The target is a DUF1244 domain-containing protein from Erythrobacter.

Target sequence: MDTNTDPLDQLPDAVAATAFRRLVRHLRHRHDAQNIDLMGLAGFCRNCLADWIVDGGFDGDKATAREVIHGMPQDEWKATRQTPATPEQLARMEASLARNAKE

Starting antibody Fv, with VH and VL each numbered sequentially: VH: EVQLVESGGGLVQPGGSLRLSCAASGFTKDMFSDHWVRQAPGKGLEWVASIFDKLDVASYADSVKGRFTISADTSKNTAYLQMNSLRAEDTAVYYCARVDLLVDRSLRYFLYWGQGTLVTVSS VL: DIQMTQSPSSLSASVGDRVTITCRASQSIDDLLAWYQQKPGKAPKLLIYSASNLQSGVPSRFSGSRSGTDFTLTISSLQPEDFATYYCQQSFTLPWTFGQGTKVEIK

Predicted starting complex, target first:
Amino acid sequence: MDTNTDPLDQLPDAVAATAFRRLVRHLRHRHDAQNIDLMGLAGFCRNCLADWIVDGGFDGDKATAREVIHGMPQDEWKATRQTPATPEQLARMEASLARNAKE
Amino acid sequence: EVQLVESGGGLVQPGGSLRLSCAASGFTKDMFSDHWVRQAPGKGLEWVASIFDKLDVASYADSVKGRFTISADTSKNTAYLQMNSLRAEDTAVYYCARVDLLVDRSLRYFLYWGQGTLVTVSS
Amino acid sequence: DIQMTQSPSSLSASVGDRVTITCRASQSIDDLLAWYQQKPGKAPKLLIYSASNLQSGVPSRFSGSRSGTDFTLTISSLQPEDFATYYCQQSFTLPWTFGQGTKVEIK
């Protein structure tokens, strides 16, 4: 029954979609920021965005959604952009996920 | 009840292949990692591979790198270990293990284990 | 790779005894160490995480401690169900490595 007073919820869909696409393309460009780094910093990564479009009704499977977000097939991203996780990255991700769990 | 069930073990000749499955049930979150740990007969535990599916990150022990591939299918809630170019020293009981990243507050210790599937590599 | 040197490799004890098992890491691993119990034909069971935290459902006679790179699992009063093999595992860096195990046998 709450009124929709959050300014974010008042954005027209076209405006929100434009911003989302810009975000995704920026994340593709910044492939130096690994998914584990994003997770460690902010509690989500590119694969989370893929899951969120599926939650929003994307008509396709998980692999196709990941391809939409990454701009290439998942195997290609892993082979050309992704680096092995370091102990520091794992520790930061663990601490970050604990903050997500409080929600 | 959370449950992990391994399958796909068996007898195979050196140089052969097997695919192990780890079917998970009872989990309500999608923030988890899956792991394979093996134990040769009469020996200790050896970590083999891990996958953090949400991150699409996989890691391998040096002893299996290039021969084994870990993967996950979240639609089936199942992890897999594709084992190629098998050697006698790969003979072991293979356990899958899962870390629930939101509940366990650690990426790194194994709270949930299957009962294991035996892989025998012999001529 | 981080080596985990576990001692003793086996021990014999009686019900009621205090049992101490040690693990030494080849380098600093902070408190990122777990202890597992394994009975024959069964999967390992997590006892202690982060060096000293008792996992839910594990009896309070189990405890863990750390001094630098030395870690200790203590069973304050051994019970019949505690006869098993115990493993430590470092979780600081890949590859995650286990100690070689300590078999606790009835005397």

All structures and binding effects described here are computed predictions, not measurements.

The first variant combines A to E at VH position 58, F to Y at VL position 92 and T to D at VL position 93. Of the old residues, only T93 reaches the target, grazing P87. The modelled interaction gets stronger, and all three swaps are kept. VH E58 forms a salt bridge with target K78, while VL D93 packs against target P87 and VL Y92 brushes it. The added charge pair may help, but no swap can be credited alone.

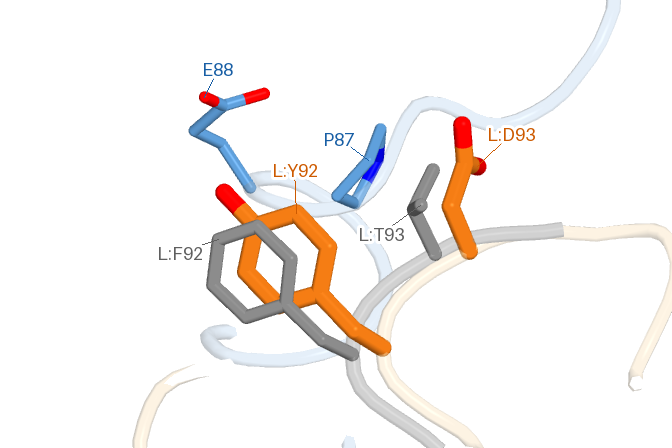
VL T to D at 93 and F to Y at 92, with old side chains gray, new ones orange and target P87 and E88 blue. In every panel, a dashed line is a polar contact in that particular model; the text follows the consensus of the predictions, so the two can differ.

Next come D to G at VH position 53, D to V at VH position 56 and Y to P at VL position 92. D53 forms salt bridges with target K62 and R66, D56 pairs with target K78 and hydrogen-bonds to Q74 and Q82, and Y92 grazes target P87. The modelled interaction is far weaker than for the best design so far. No reliable pose emerges. Removing two acids from a basic patch is a plausible cause, though the proline may also distort its loop.

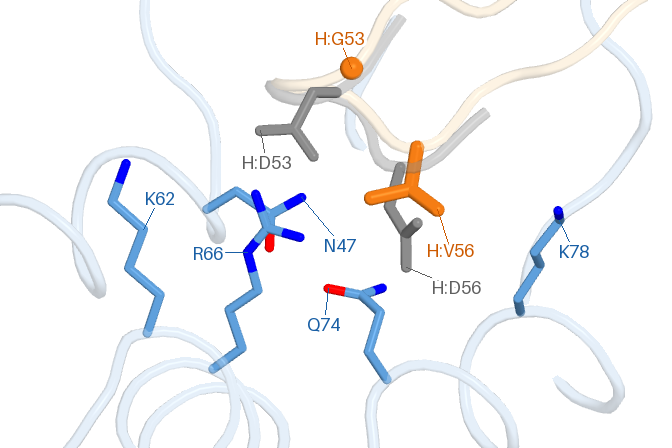
VH D to V at 56 and D to G at 53, with target K62, R66, Q74 and K78.

Swapping L to G at VH position 102 removes a side chain that rests on target L97. The modelled interaction is essentially unchanged, and the leucine stays. Glycine only skims target L97 and A101, so this packing seems dispensable.

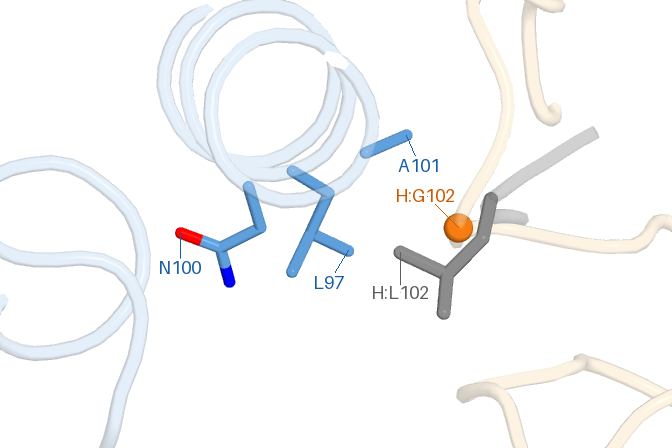
VH L to G at 102, with target L97, N100 and A101.

At VH position 31, M to V shortens a residue lying against target M39 and L97. This strengthens the modelled interaction, and valine is carried forward. It makes no steady contact in this model, and VH D30 no longer sits near the like-charged target D51. That relief could contribute, but the contacts offer no clear explanation.

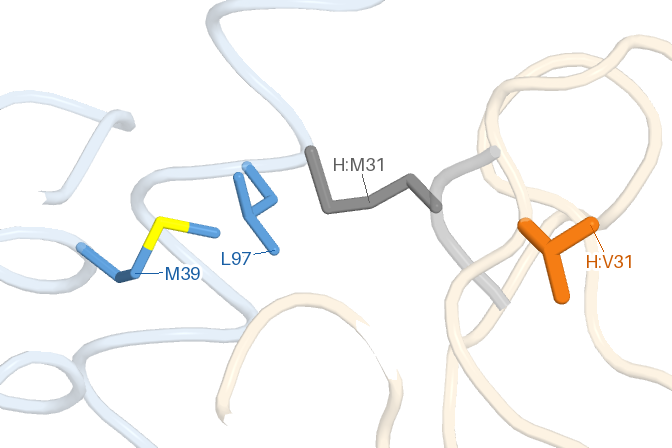
VH M to V at 31, with target M39 and L97.

R to P at VH position 105 replaces a CDR-H3 residue with no stable hold on the target. The modelled interaction weakens sharply. Proline just reaches target E94, and the contacts do not account for the drop. Its ring may restrict a backbone shape the loop needs.

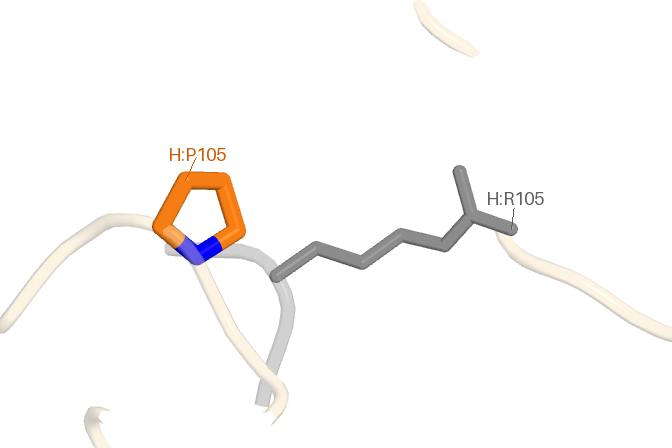
VH R to P at 105, with the old binder overlaid on the new pose and no target residue near enough to draw.

In the best design so far, VL Y92 now lies against target P87. With Y to R at position 92, the modelled interaction gets weaker. Arginine finds no lasting partner, and VL D93 also leaves P87. An aromatic face probably suits the proline ring better than a flexible, charged chain.

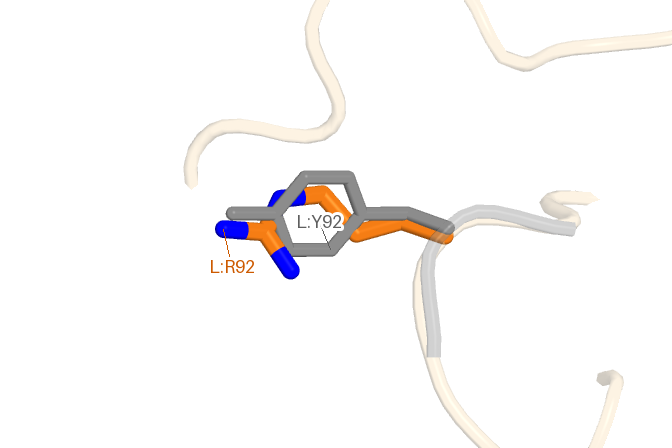
VL Y to R at 92, with the old binder overlaid on the new pose and no target residue near enough to draw.

Y to K at VL position 92 replaces the same ring on target P87. The result is a weaker modelled interaction. Lysine makes no steady contact, and VH D53 loses its salt bridge to target R66. Positive charge appears to be a poor substitute for ring packing.

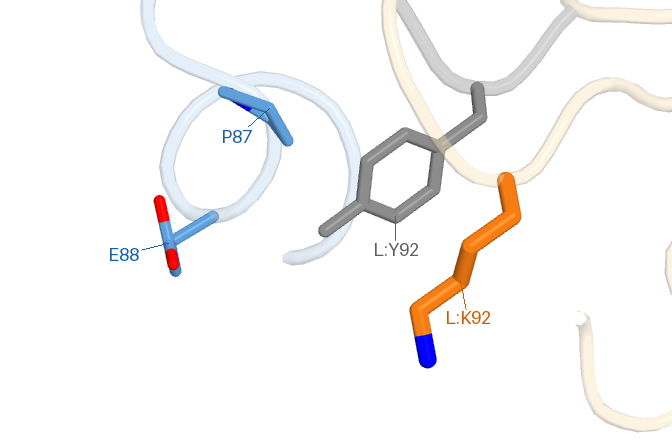
VL Y to K at 92, with target P87 and E88.

Y to A at VL position 92 cuts that P87-facing side chain down to a methyl group. The modelled interaction becomes much weaker, so tyrosine remains. Neither A92 nor VL D93 packs on target P87, and VH S106 loses a hydrogen bond to target E94. Since the long side chains cost less than alanine, bulk probably matters here along with ring shape.

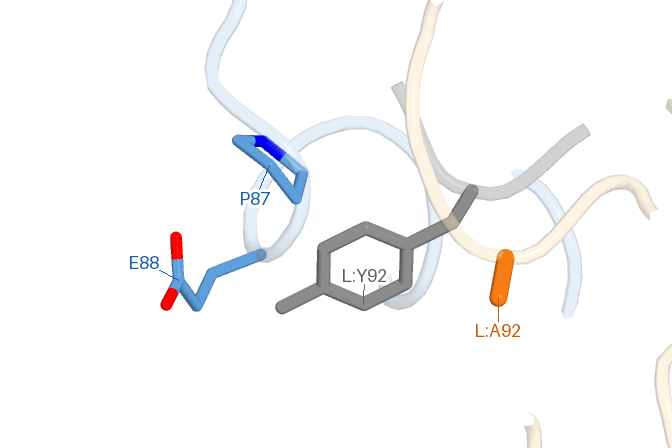
VL Y to A at 92, with target P87 and E88.

The swap K to R at VH position 54 alters a residue that packs on target M39, makes a backbone hydrogen bond with N47 and pairs with D51. It weakens the modelled interaction. Arginine keeps all three contacts and adds target C48, but the VH D53 bridge to target R66 and the VL Y92 packing on target P87 disappear. The larger head group may nudge the binder out of register.

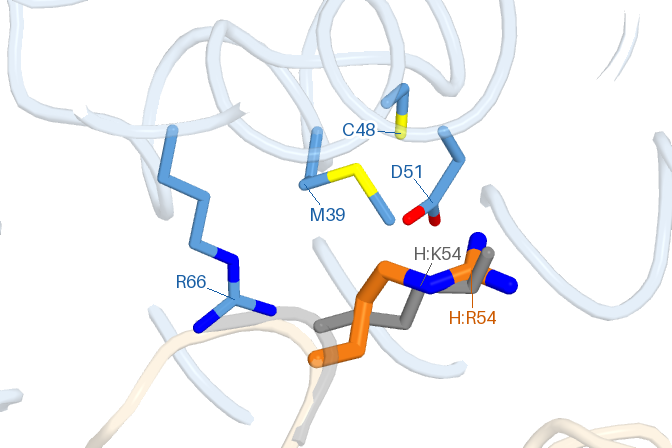
VH K to R at 54, with target M39, C48, D51 and R66.

V to L at VH position 57 lengthens a side chain that only grazes target Q82. The modelled interaction gets much stronger, making this the best design so far. Leucine packs against Q82, and its extra reach likely fills a gap beside this target loop.

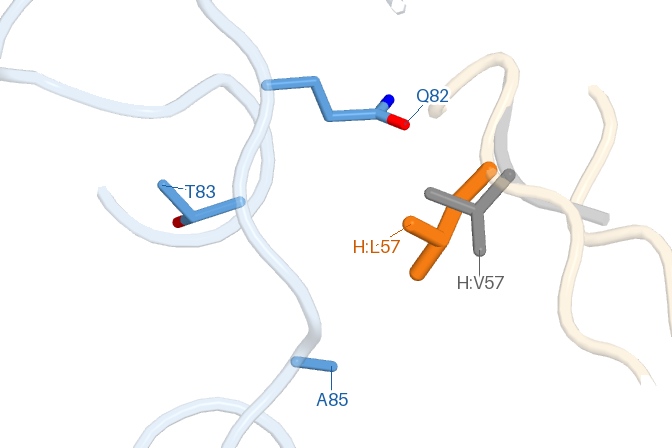
VH V to L at 57, with target Q82, T83 and A85.

At VL position 94, L to Y replaces a residue in light contact with target A85. The modelled interaction holds about level, and the swap is not kept. Tyrosine packs on target L90, but among other shifts VH L57 loses its contact with target Q82. Gains and losses seem to cancel.

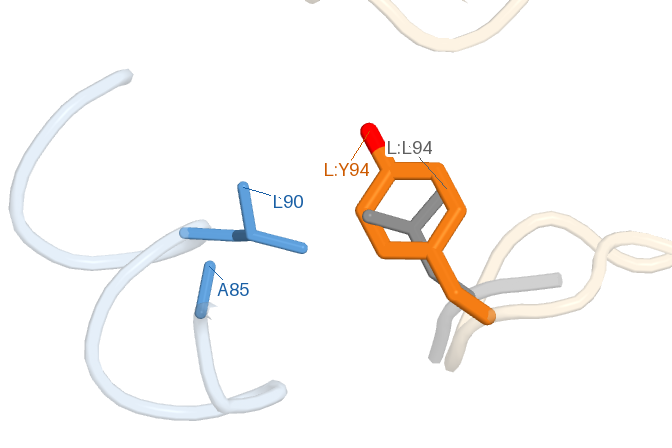
VL L to Y at 94, with target A85 and L90.

L to F at VH position 101 changes a residue that by now has no consistent target contact. A stronger modelled interaction follows, and phenylalanine is retained. Its ring lies on target L97 and A98, probably covering nonpolar helix surface that leucine does not hold steadily.

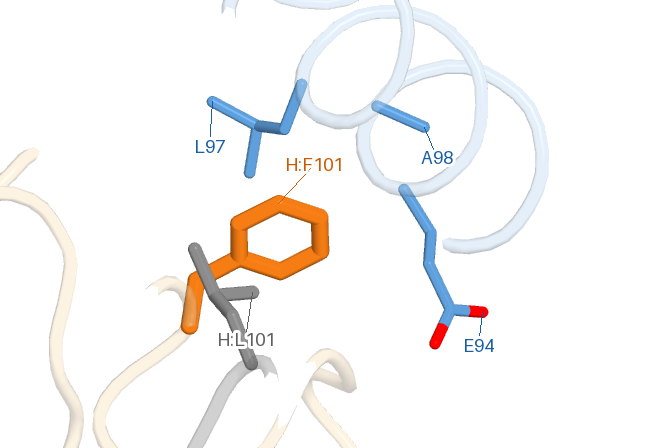
VH L to F at 101, with target E94, L97 and A98.

The next variant makes three VH swaps: D to E at position 53, V to P at position 103 and S to G at position 106. D53 bridges to target K62 and R66, V103 has no regular partner, and S106 hydrogen-bonds to target E94. Together they make the modelled interaction stronger, and all are carried forward. E53 preserves both salt bridges, P103 packs on target A98, and G106 only brushes target E94. VH L107 gives up its packing on that helix, so CDR-H3 may have settled differently, but the individual contributions are unresolved.

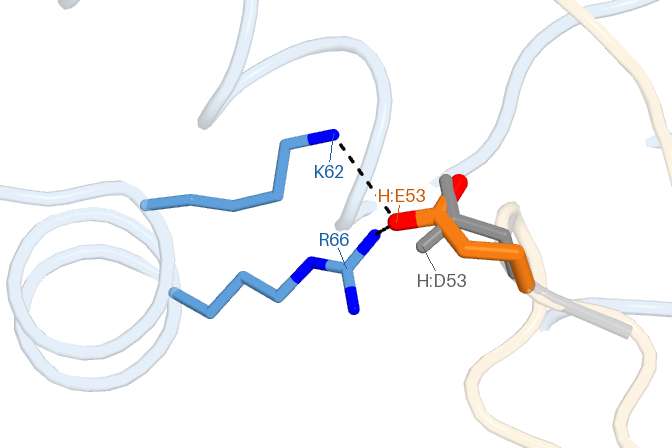
VH D to E at 53, with target K62 and R66.

VH V31 now rests on target L97, and V to R at position 31 puts a long, charged chain there. The modelled interaction gets weaker. Arginine makes no stable contact, while VH F52 leaves target L90 and VH L55 leaves target M39. VH D30 again moves away from target D51, so that alone is evidently not enough. With valine outdoing both methionine and arginine, the site seems to prefer something compact and nonpolar.

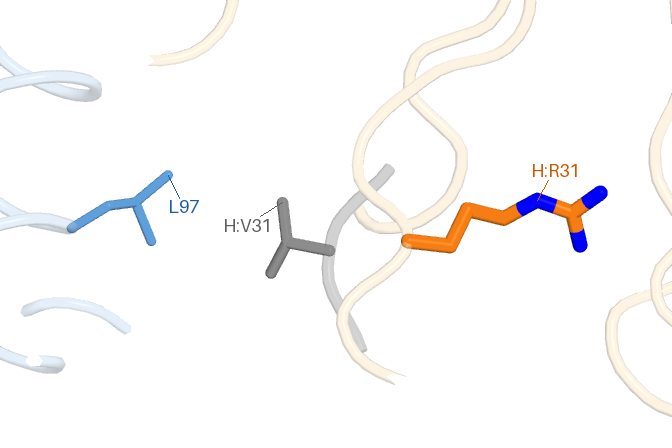
VH V to R at 31, with target L97.

Another variant combines F to I at VH position 52, L to E at VH position 57 and W to F at VL position 96. F52 packs on target L90, W96 grazes it, and L57 lies on target Q82 and A85. The combination weakens the modelled interaction. E57 hydrogen-bonds to target Q82 and the A85 backbone, but I52 scarcely reaches L90 and F96 loses touch. Thinner cover over L90 or the cost of burying an acid could be responsible.

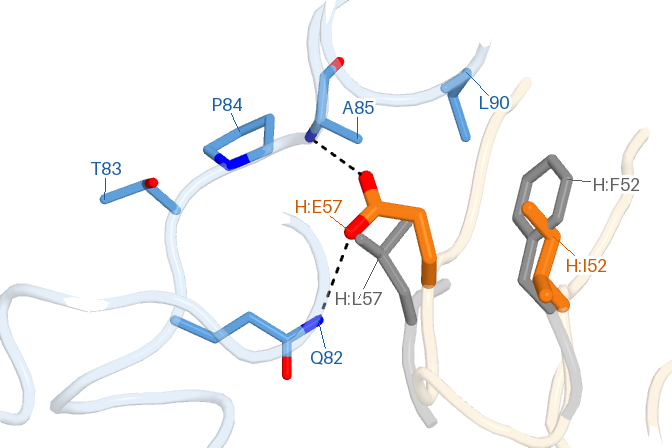
VH L to E at 57 and F to I at 52, with target Q82, P84, A85 and L90.

G to E at VH position 106 adds a side chain where glycine skims target E94. The modelled interaction is weaker for it. The new glutamate presses against E94, and VH F101 loses its contact there. Repulsion between the two acids is the likely reason.

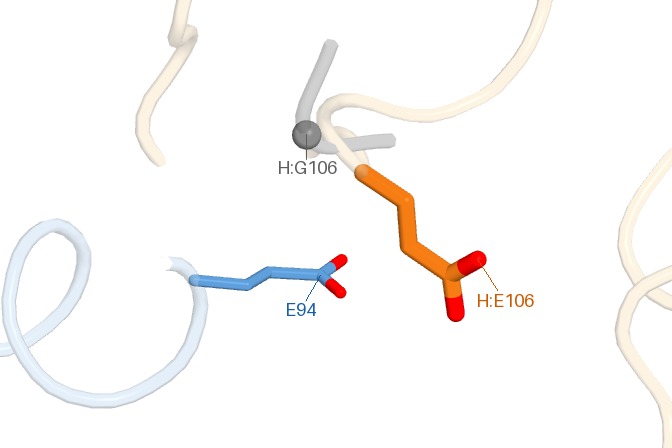
VH G to E at 106, with target E94.

The best design overall is the variant that introduces VH E53, P103 and G106. It also carries VH V31, L57, E58 and F101 and VL Y92 and D93. Its modelled interaction is far stronger than that of the starting design, and its pose is predicted with confidence.

Final sequence: VH: EVQLVESGGGLVQPGGSLRLSCAASGFTKDVFSDHWVRQAPGKGLEWVASIFEKLDLESYADSVKGRFTISADTSKNTAYLQMNSLRAEDTAVYYCARVDFLPDRGLRYFLYWGQGTLVTVSS VL: DIQMTQSPSSLSASVGDRVTITCRASQSIDDLLAWYQQKPGKAPKLLIYSASNLQSGVPSRFSGSRSGTDFTLTISSLQPEDFATYYCQQSYDLPWTFGQGTKVEIK

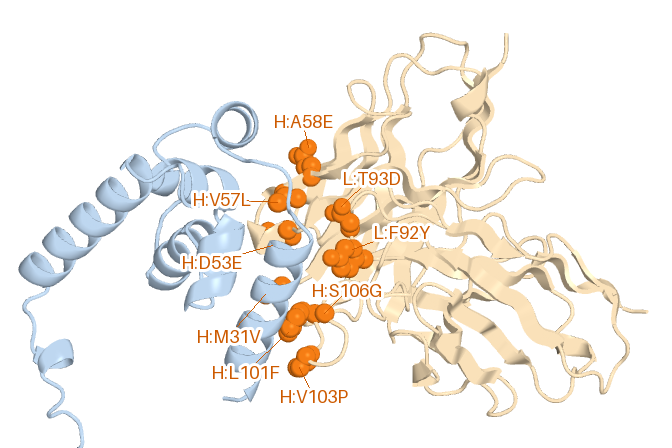
The final complex, with the target pale blue, the binder pale orange and side chains that differ from the start as orange spheres.

The predictions favor a binder anchored by CDR-H2, with acids at VH 53 facing target K62 and R66 and at VH 56 and 58 facing target K78. Lysine is preferred to arginine at VH 54, opposite target D51. VH L55, never varied, packs among target N35, I36, M39 and M93, and leucine at VH 57 covers target Q82 and A85, giving the largest single-swap gain.

Along the target helix from P87 to A98, the predictions favor mostly nonpolar cover: tyrosine at VL 92 on P87, phenylalanine at VH 52 on L90, and phenylalanine at VH 101 with a compact valine at VH 31 on L97. VH P103 rests on target A98, and VH R108 supplies the countercharge to target E94. The predictions disfavor an acid at VH 106, proline at VH 105, arginine at VH 31, and a small or basic residue at VL 92. Stripping the CDR-H2 acids or shrinking the aromatics around target L90 also looks risky, though each was tried only alongside other swaps.